Engineer: This site on a zinc-ribbon domain-containing protein is mostly helical, with hydrophobic and aromatic side chains set among lysines and acids. How does a nanobody cover the greasy parts while accommodating the charges?

The target is: MNEIKDKILKALYLLENEKEKFSDEKFLKYCETVKTNIIKAFKERNLTKDEAKPLLNRVNKLLDLSEKKTITYEEDTKICPNCSTKNRANANFCRKCGHSLK

The starting nanobody is: QVQLVESGGGLVQAGGSLRLSCAASGSISSFNSMGWYRQAPGKQREVVATSYQLLPPLYADSVKGRFTISRDNDKNTVDLQMNNLKPEDTADYYCRAVDYYGRSGRYDYWGQGTQVTVSS

Co-folded model of the target and the binder:
Amino acid sequence: MNEIKDKILKALYLLENEKEKFSDEKFLKYCETVKTNIIKAFKERNLTKDEAKPLLNRVNKLLDLSEKKTITYEEDTKICPNCSTKNRANANFCRKCGHSLK
Amino acid sequence: QVQLVESGGGLVQAGGSLRLSCAASGSISSFNSMGWYRQAPGKQREVVATSYQLLPPLYADSVKGRFTISRDNDKNTVDLQMNNLKPEDTADYYCRAVDYYGRSGRYDYWGQGTQVTVSS
């Protein structure tokens, strides 16, 4: 049986089902660690392409969820002078009214 | 069908060391996590240390630098090396294992516990 594939699956199941037990920072770090192990296992020929691709898709979904939470709570923002809507700090245009934020 | 059996508890003087061991039996080959919890008299059960597949272990702040968790997937065992023990480490220590299997969700397994007493 493929030992590294089993370890990757066990880690993915854990992260998919117990994310609230980890801080957002640690969850992101753990997802990145799993992704690195999938890529390494593929490069070392311990995973085929057909095995690695679904695993990468799963961890990338977790990374997308982590990025959304980080943006929601921790990203610096700026206030649109036209409509008072909060926007990303690096936004060029207001997401609601289109007013220039340059 | 899975049983967790702890061993290694006992009485030790402050500053001493103990090594707890937990062995899993049954028809399961590995767990997503294995770890140690403890419960002191009159307190709620708290996590001490957790070992994960592929991922760094987690420790309670109160035991960082003093306790080391280690896991053997081939034997389905998890050990807790406890160094520089303090009277506040006195508690019943419980082994826990978590298995995410199929679509039926999480299975939690608990051992019967082993008593650690640290005298001043």
């Amino acid at each position: 049986m493929n030992e590294i594939k089993d370890k990757i699956l066990k880690a993915l199941y854990l992260l998919e089902n117990e994310k609230e037990k980890f801080s957002d920072e640690k969850f992101l770090k753990y997802c990145e660690t799993v992704k690195t192990n999938i890529i390494k296992a593929f490069k070392e020929r311990n995973l085929t392409k057909d095995e690695a691709k679904p695993l990468l898709n799963r961890v990338n979904k977790l990374l997308d969820l982590s990025e959304k939470k980080t943006i929601t709570y921790e990203e610096d923002t700026k206030i649109c002078p036209n409509c008072s809507t909060k926007n990303r700090a690096n936004a060029n245009f207001c997401r609601k009214c289109g007013h220039s934020l340059k | 069908q899975v049983q967790l059996v702890e061993s290694g508890g006992g009485l030790v003087q402050a500053g001493g060391s103990l090594r707890l061991s937990c062995a899993a039996s049954g028809s399961i080959s590995s767990f997503n996590s294995m770890g140690w919890y403890r419960q002191a008299p009159g307190k709620q059960r708290e996590v001490v240390a957790t070992s994960y597949q592929l991922l760094p272990p987690l420790y309670a702040d109160s035991v960082k630098g003093r306790f080391t968790i280690s896991r053997d997937n081939d034997k389905n065992t998890v050990d807790l090396q406890m160094n520089n023990l303090k009277p506040e480490d006195t508690a019943d220590y419980y082994c826990r294992a978590v298995d995410y299997y199929g679509r039926s969700g999480r299975y939690d397994y608990w051992g019967q516990g082993t008593q650690v007493t640290v005298s001043s």

Analyst: Initially, the binder's CDR2 residues Y52, L54 and L55 cover a patch including the target's A11, L14 and Y30, while CDR3 reaches Y13, N17 and E18. Numbering is sequential along each chain, without an antibody scheme. All structures and effects here are computed, with none measured experimentally.

Engineer: Mutations are in the binder, and the parent is the best design so far. Is L55I with Y100N expected to enhance or reduce affinity?

Analyst: It is expected to reduce it greatly, and no reliable pose emerges. In the parent, L55 rests on the target's A11, L15, Y30 and T33, while Y100 lies against Y13 and N17 and hydrogen-bonds to E18. Isoleucine branches earlier and asparagine lacks the ring, so either could disrupt packing.

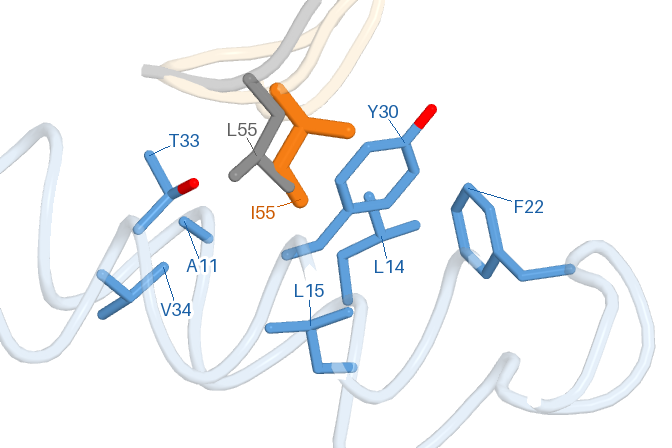
L55I near target A11, L15, Y30 and T33, with the old side chain gray, the new one orange and target residues blue. These views use one predicted model apiece and draw its polar contacts as dashes; the text goes by what most predictions agree on, which may be fewer bonds.

Engineer: Does the L54Y, P56F, R106N variant gain or lose affinity?

Analyst: It loses heavily in the prediction, with no dependable placement. L54 normally nestles among the target's K7, I8, A11 and N37, P56 hydrogen-bonds through its backbone to Y30, and R106 forms a salt bridge with E18. The rings may crowd CDR2, and asparagine removes the charge.

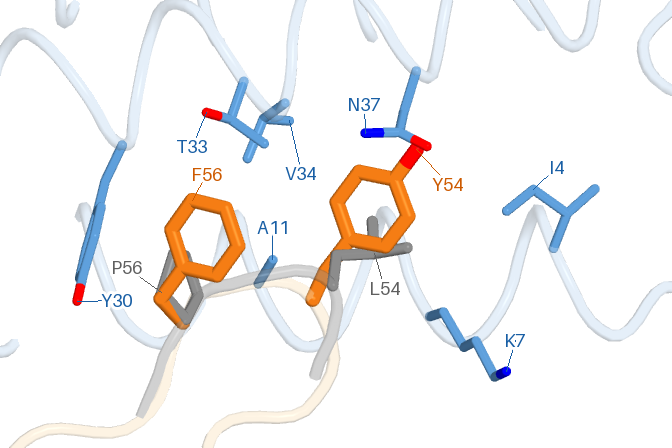
L54Y and P56F, overlaid on the parent's pose, near target K7, A11, Y30 and N37.

Engineer: Is V98I with D99E bad news for binding?

Analyst: No, predicted binding rises, and this becomes the parent. In CDR3, I98 brushes the target's E18 and K21, where valine only grazed E18. E99 loses the salt bridge that D99 made with K10, and the binder's S30 loses its hydrogen bond to D6. These contacts don't explain the gain.

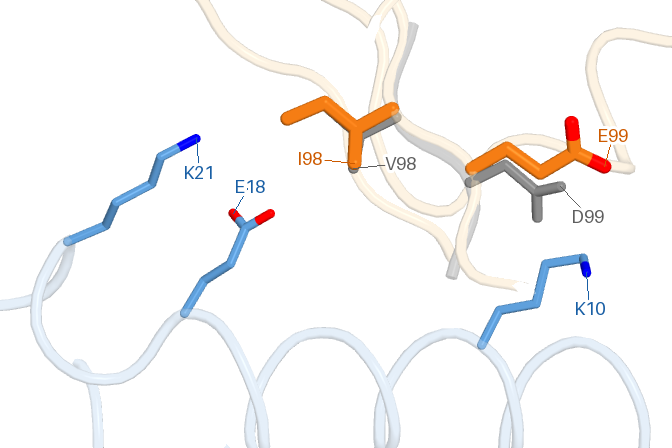
V98I and D99E near target K10, E18 and K21.

Engineer: What is expected of N32D with R103S?

Analyst: A large drop in affinity, with no trustworthy pose. N32, in CDR1, hydrogen-bonds to the backbone of the target's K10, and R103 makes a backbone hydrogen bond to N17. Aspartate lacks asparagine's donor group, which may matter, although R103S could contribute.

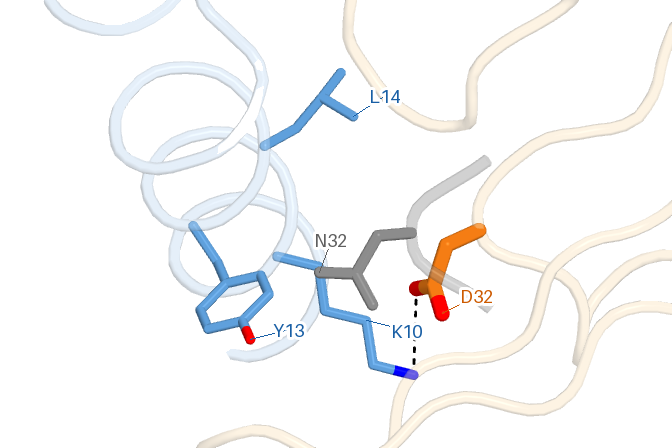
N32D beside target K10, Y13 and L14.

Engineer: Is there a gain or a loss with S30D, E99Y and Y101R?

Analyst: A predicted gain, and the new parent carries all three. D30 keeps serine's backbone hydrogen bond to the target's K10 and adds packing and a salt bridge there, despite the nearby acid D6. Y99 only grazes K10, and position 101 has no steady contact before or after. The binder's N32 and Y100 also pick up L14, and Q53 picks up K7. The salt bridge is a plausible cause, but it isn't isolated.

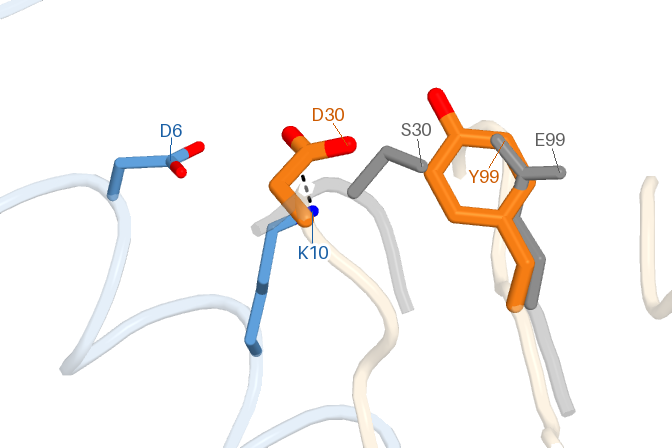
S30D and E99Y near target D6 and K10.

Engineer: Does N32D with L58D hurt binding?

Analyst: Yes, predicted binding suffers badly, and the pose is unresolved. N32 now touches the target's L14 as well as K10, and L58 leans on K26. Both become charged, and shielding a carboxylate from water can be costly even near lysines.

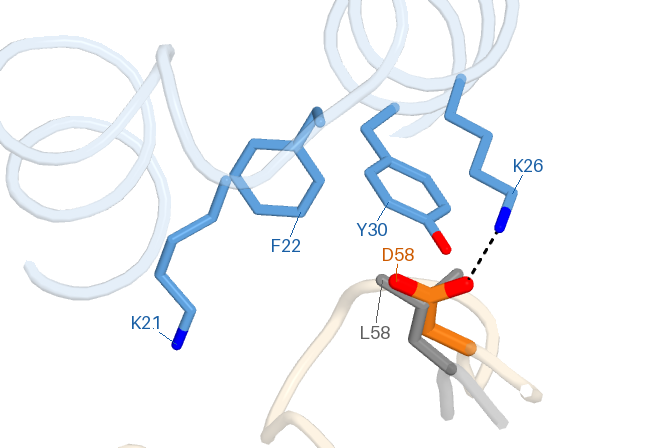
L58D near target K21, F22, K26 and Y30.

Engineer: Should L55I with R106A enhance or reduce affinity?

Analyst: It should reduce it sharply, and no convincing complex forms in the model. Alanine cannot reproduce R106's packing and salt bridge with the target's E18, while isoleucine may fit A11, Y30 and T33 less well than leucine.

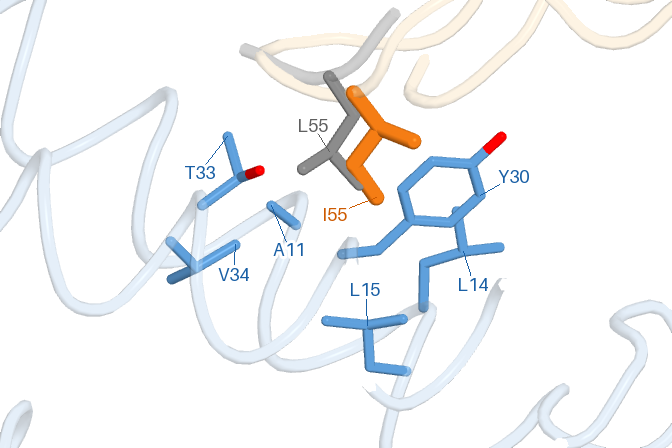
L55I near target A11, Y30, T33 and V34.

Engineer: Does L58D with R106Y gain or lose?

Analyst: It loses predicted affinity, though less drastically. D58 trades packing on the target's K26 for a salt bridge, while Y106 gives up E18 and lies on F93. The binder's framework residues Y37 and Q44 now touch the target's C97 and C83, suggesting a changed arrangement, and N32 leaves L14. The new contacts apparently don't repay the losses.

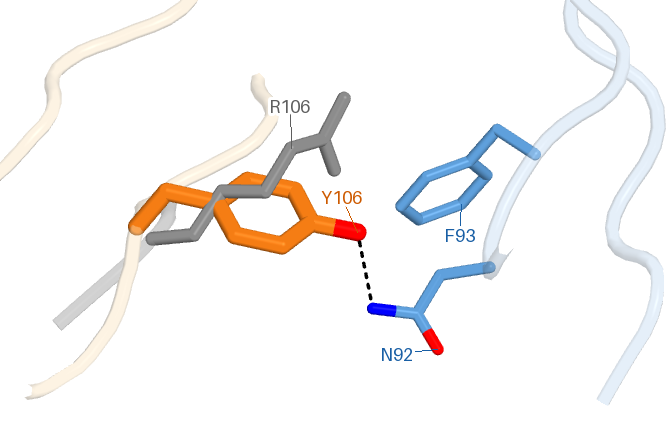
R106Y near target N92 and F93, with the parent overlaid on the new pose.

Engineer: Is I98F with G102M bad news?

Analyst: Yes, computed binding falls steeply, without a credible pose. I98 only skims the target's L14, E18 and K21, and G102 skims Y13. Such light contacts explain little, though the added bulk might distort CDR3.

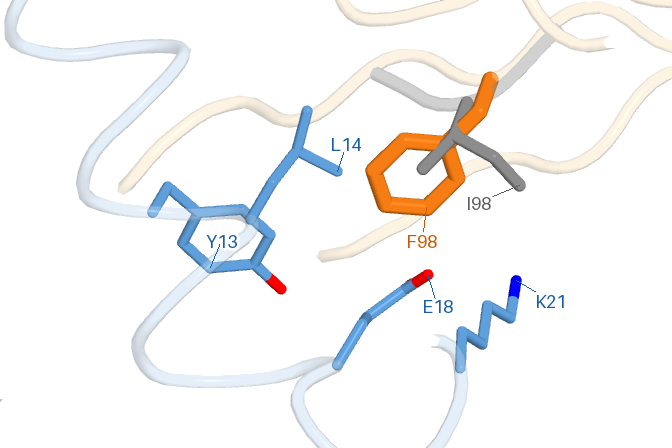
I98F near target Y13, L14, E18 and K21.

Engineer: Which way is affinity expected to go with N32D, L55I and S104G?

Analyst: Far down, and the binder has no settled position. S104 has no steady contact to lose, so suspicion falls more on N32's hydrogen bond to the target's K10 and L55's fit against A11, Y30 and T33.

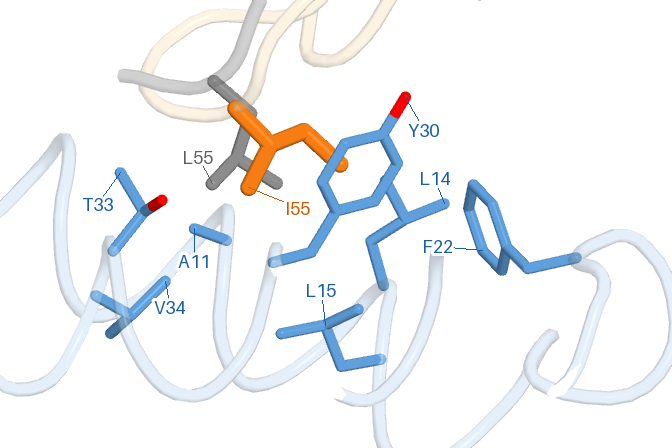
L55I among target A11, L14, Y30 and T33.

Engineer: Does the L55I, R103S, S104G variant gain or lose affinity?

Analyst: It loses a great deal of predicted affinity, but there is a pose to inspect. I55 keeps the target's Y30 and exchanges A11 and T33 for F22. The binder's Y52 loses its packing on Y30, P56 its hydrogen bond to Y30, and Y100 its contact with L14. Position 103 still grazes Y13, and 104 remains without steady contact. This suggests that branching at 55 shifts CDR2, although the CDR3 mutations could share responsibility.

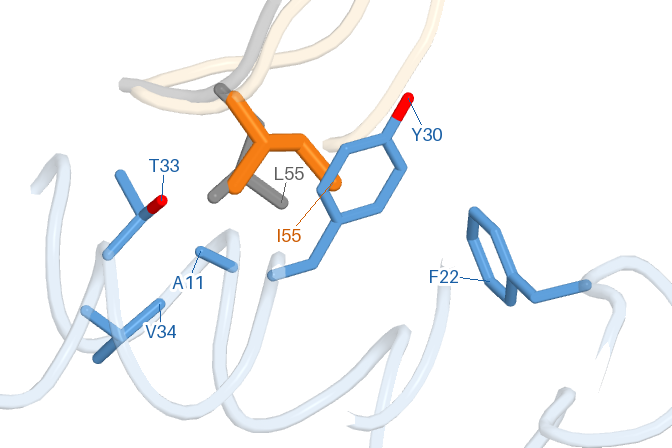
L55I beside target A11, F22, Y30 and T33.

Engineer: Do D30K, Y52V and L54H spell trouble for binding?

Analyst: Yes, predicted binding is far weaker, with no reliable placement. Lysine at 30 puts a positive charge where aspartate paired with the target's K10. Valine probably cannot span L14, F22 and Y30 as Y52 does, and histidine brings polarity to L54's spot by I8, A11 and V34.

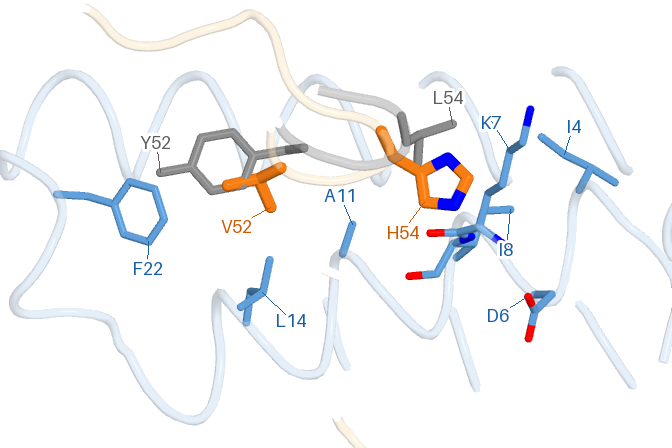
L54H and Y52V, overlaid on the parent's pose, near target I8, A11, L14 and F22.

Engineer: Is D30W with Y100I expected to be enhancing or reducing?

Analyst: Strongly reducing, by prediction, and the pose is uncertain. Tryptophan cannot form D30's salt bridge with the target's K10. Isoleucine is hydrophobic, but lacks both the flat ring that Y100 lays against Y13, L14 and N17 and a side-chain hydrogen bond for E18.

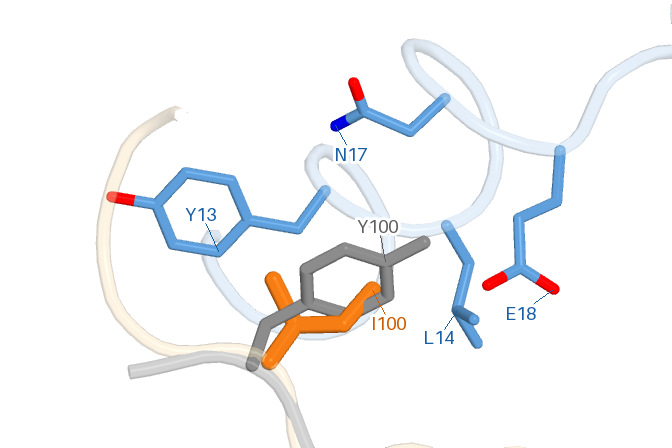
Y100I, overlaid on the parent's pose, near target Y13, L14, N17 and E18.

Engineer: Gain or loss for G102I, R103S and R106M?

Analyst: A large predicted loss, with no dependable complex. G102 and R103 only brush the target's Y13. Methionine retains much of R106's length but cannot pair with E18's charge, and replacing glycine may also restrict the loop.

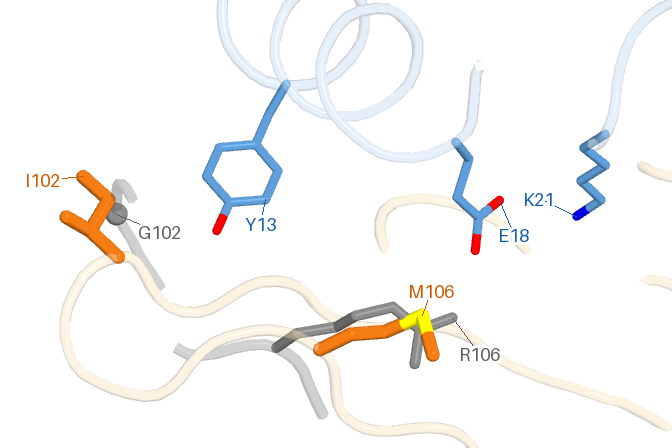
R106M and G102I near target Y13, E18 and K21.

Engineer: Is the D30Q, R96W, G102Y variant bad for binding?

Analyst: Yes, modelled binding declines, though a pose survives. Q30 merely grazes the target's K10, without the salt bridge or backbone hydrogen bond, and the binder's N32 and Q53 lose L14 and K7, respectively. W96 removes a positive charge near K21, but neither it nor Y102 finds a steady contact. Any relief from repulsion seems insufficient.

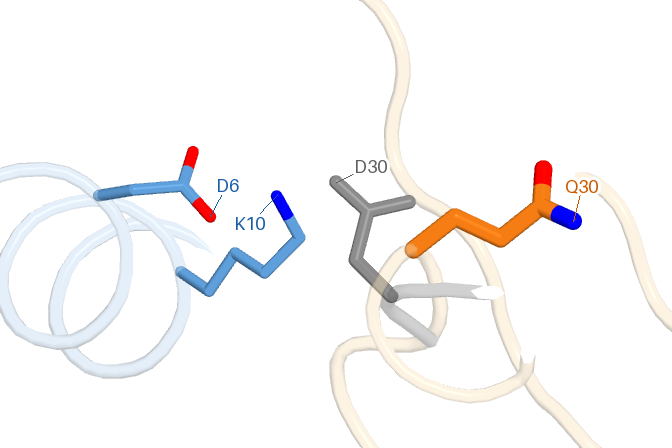
D30Q near target D6 and K10.

Engineer: What effect is expected from Q53E, P57A and Y100M?

Analyst: Much lower affinity is expected, and no trustworthy pose appears. Q53 lies against the target's K7 and K10, so glutamate looks complementary, but any benefit is hidden here. P57 only grazes Y30 yet may stiffen CDR2, and methionine lacks the ring and hydroxyl that Y100 offers near Y13 and E18.

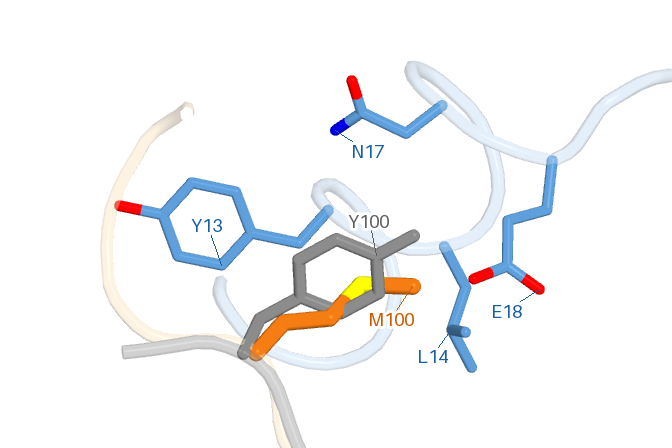
Y100M, overlaid on the parent's pose, near target Y13, L14, N17 and E18.

Engineer: Does the D30S, N32D, I98V variant gain or lose?

Analyst: It loses substantially in the prediction. D32 forms a salt bridge with the target's K10, but lacks asparagine's hydrogen bond to that backbone and its contact with L14. S30 and V98, both reversions, make no steady contact. In CDR2, Y52 loses Y30, Q53 loses K10 and L54 loses V34. A salt bridge to K10 apparently isn't enough when the surrounding fit loosens.

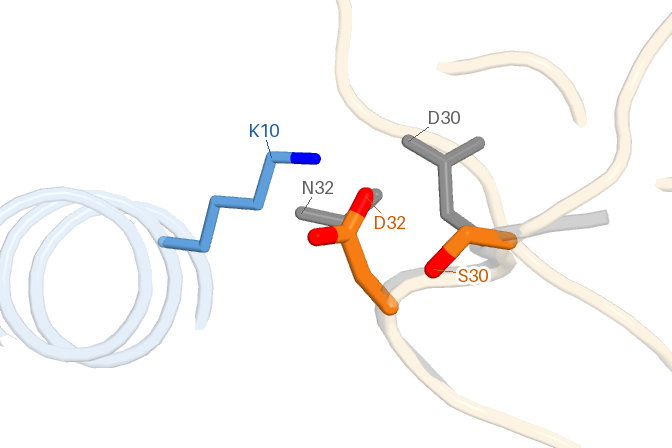
N32D and D30S near target K10, with the parent overlaid on the new pose.

Engineer: Are P56Y, P57T and Y100T bad news for binding?

Analyst: Yes, predicted binding drops steeply, leaving no credible pose. Replacing both prolines may loosen the backbone that holds P56 against the target's Y30. Threonine has a hydroxyl, but is probably too short to reach E18 or cover Y13 as Y100 does.

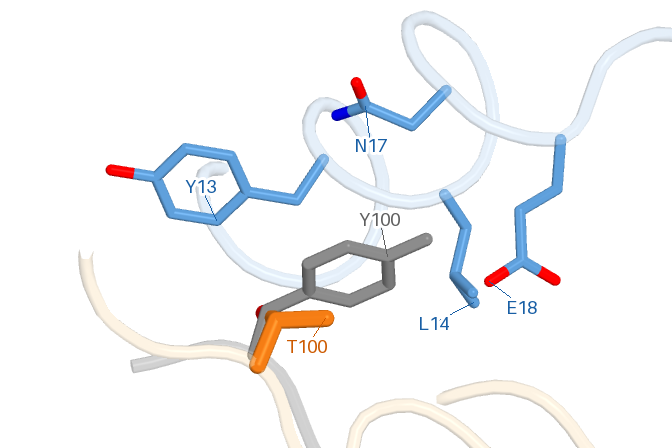
Y100T, overlaid on the parent's pose, near target Y13, L14, N17 and E18.

Engineer: Which design comes out best overall?

Analyst: The one carrying S30D, V98I, D99Y and Y101R relative to the start. It is predicted to bind better, with moderate confidence in the interface.

Its sequence is: QVQLVESGGGLVQAGGSLRLSCAASGSISDFNSMGWYRQAPGKQREVVATSYQLLPPLYADSVKGRFTISRDNDKNTVDLQMNNLKPEDTADYYCRAIYYRGRSGRYDYWGQGTQVTVSS

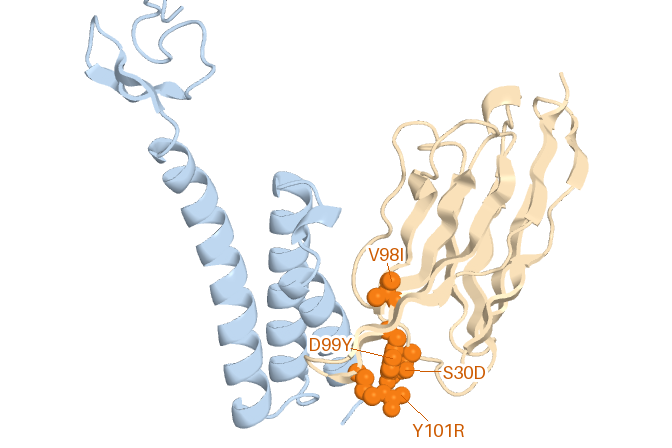
The final complex, with the target pale blue, the binder pale orange and side chains that differ from the start as orange spheres.

Engineer: So what does this target want from a binder?

Analyst: The predictions favor a closely fitted CDR2: aromatic Y52 over the target's L14, F22 and Y30, leucines at 54 and 55 around A11, P56 against Y30, and L58 on K26. In CDR1, they favor an acid at 30 for the target's K10 and a neutral amide at 32 for that lysine's backbone. In CDR3, they favor Y100's ring and hydrogen bond along the target's Y13 to E18, with R106's positive charge also meeting E18. Positions 99 and 101 barely engage the target and accept changes.

They disfavor variants with isoleucine at 55, aspartate at 32 or 58, rings at 54 or 56, larger residues at 102, or replacements for Y100 or R106. Every variant combines mutations, so these individual preferences remain inferences.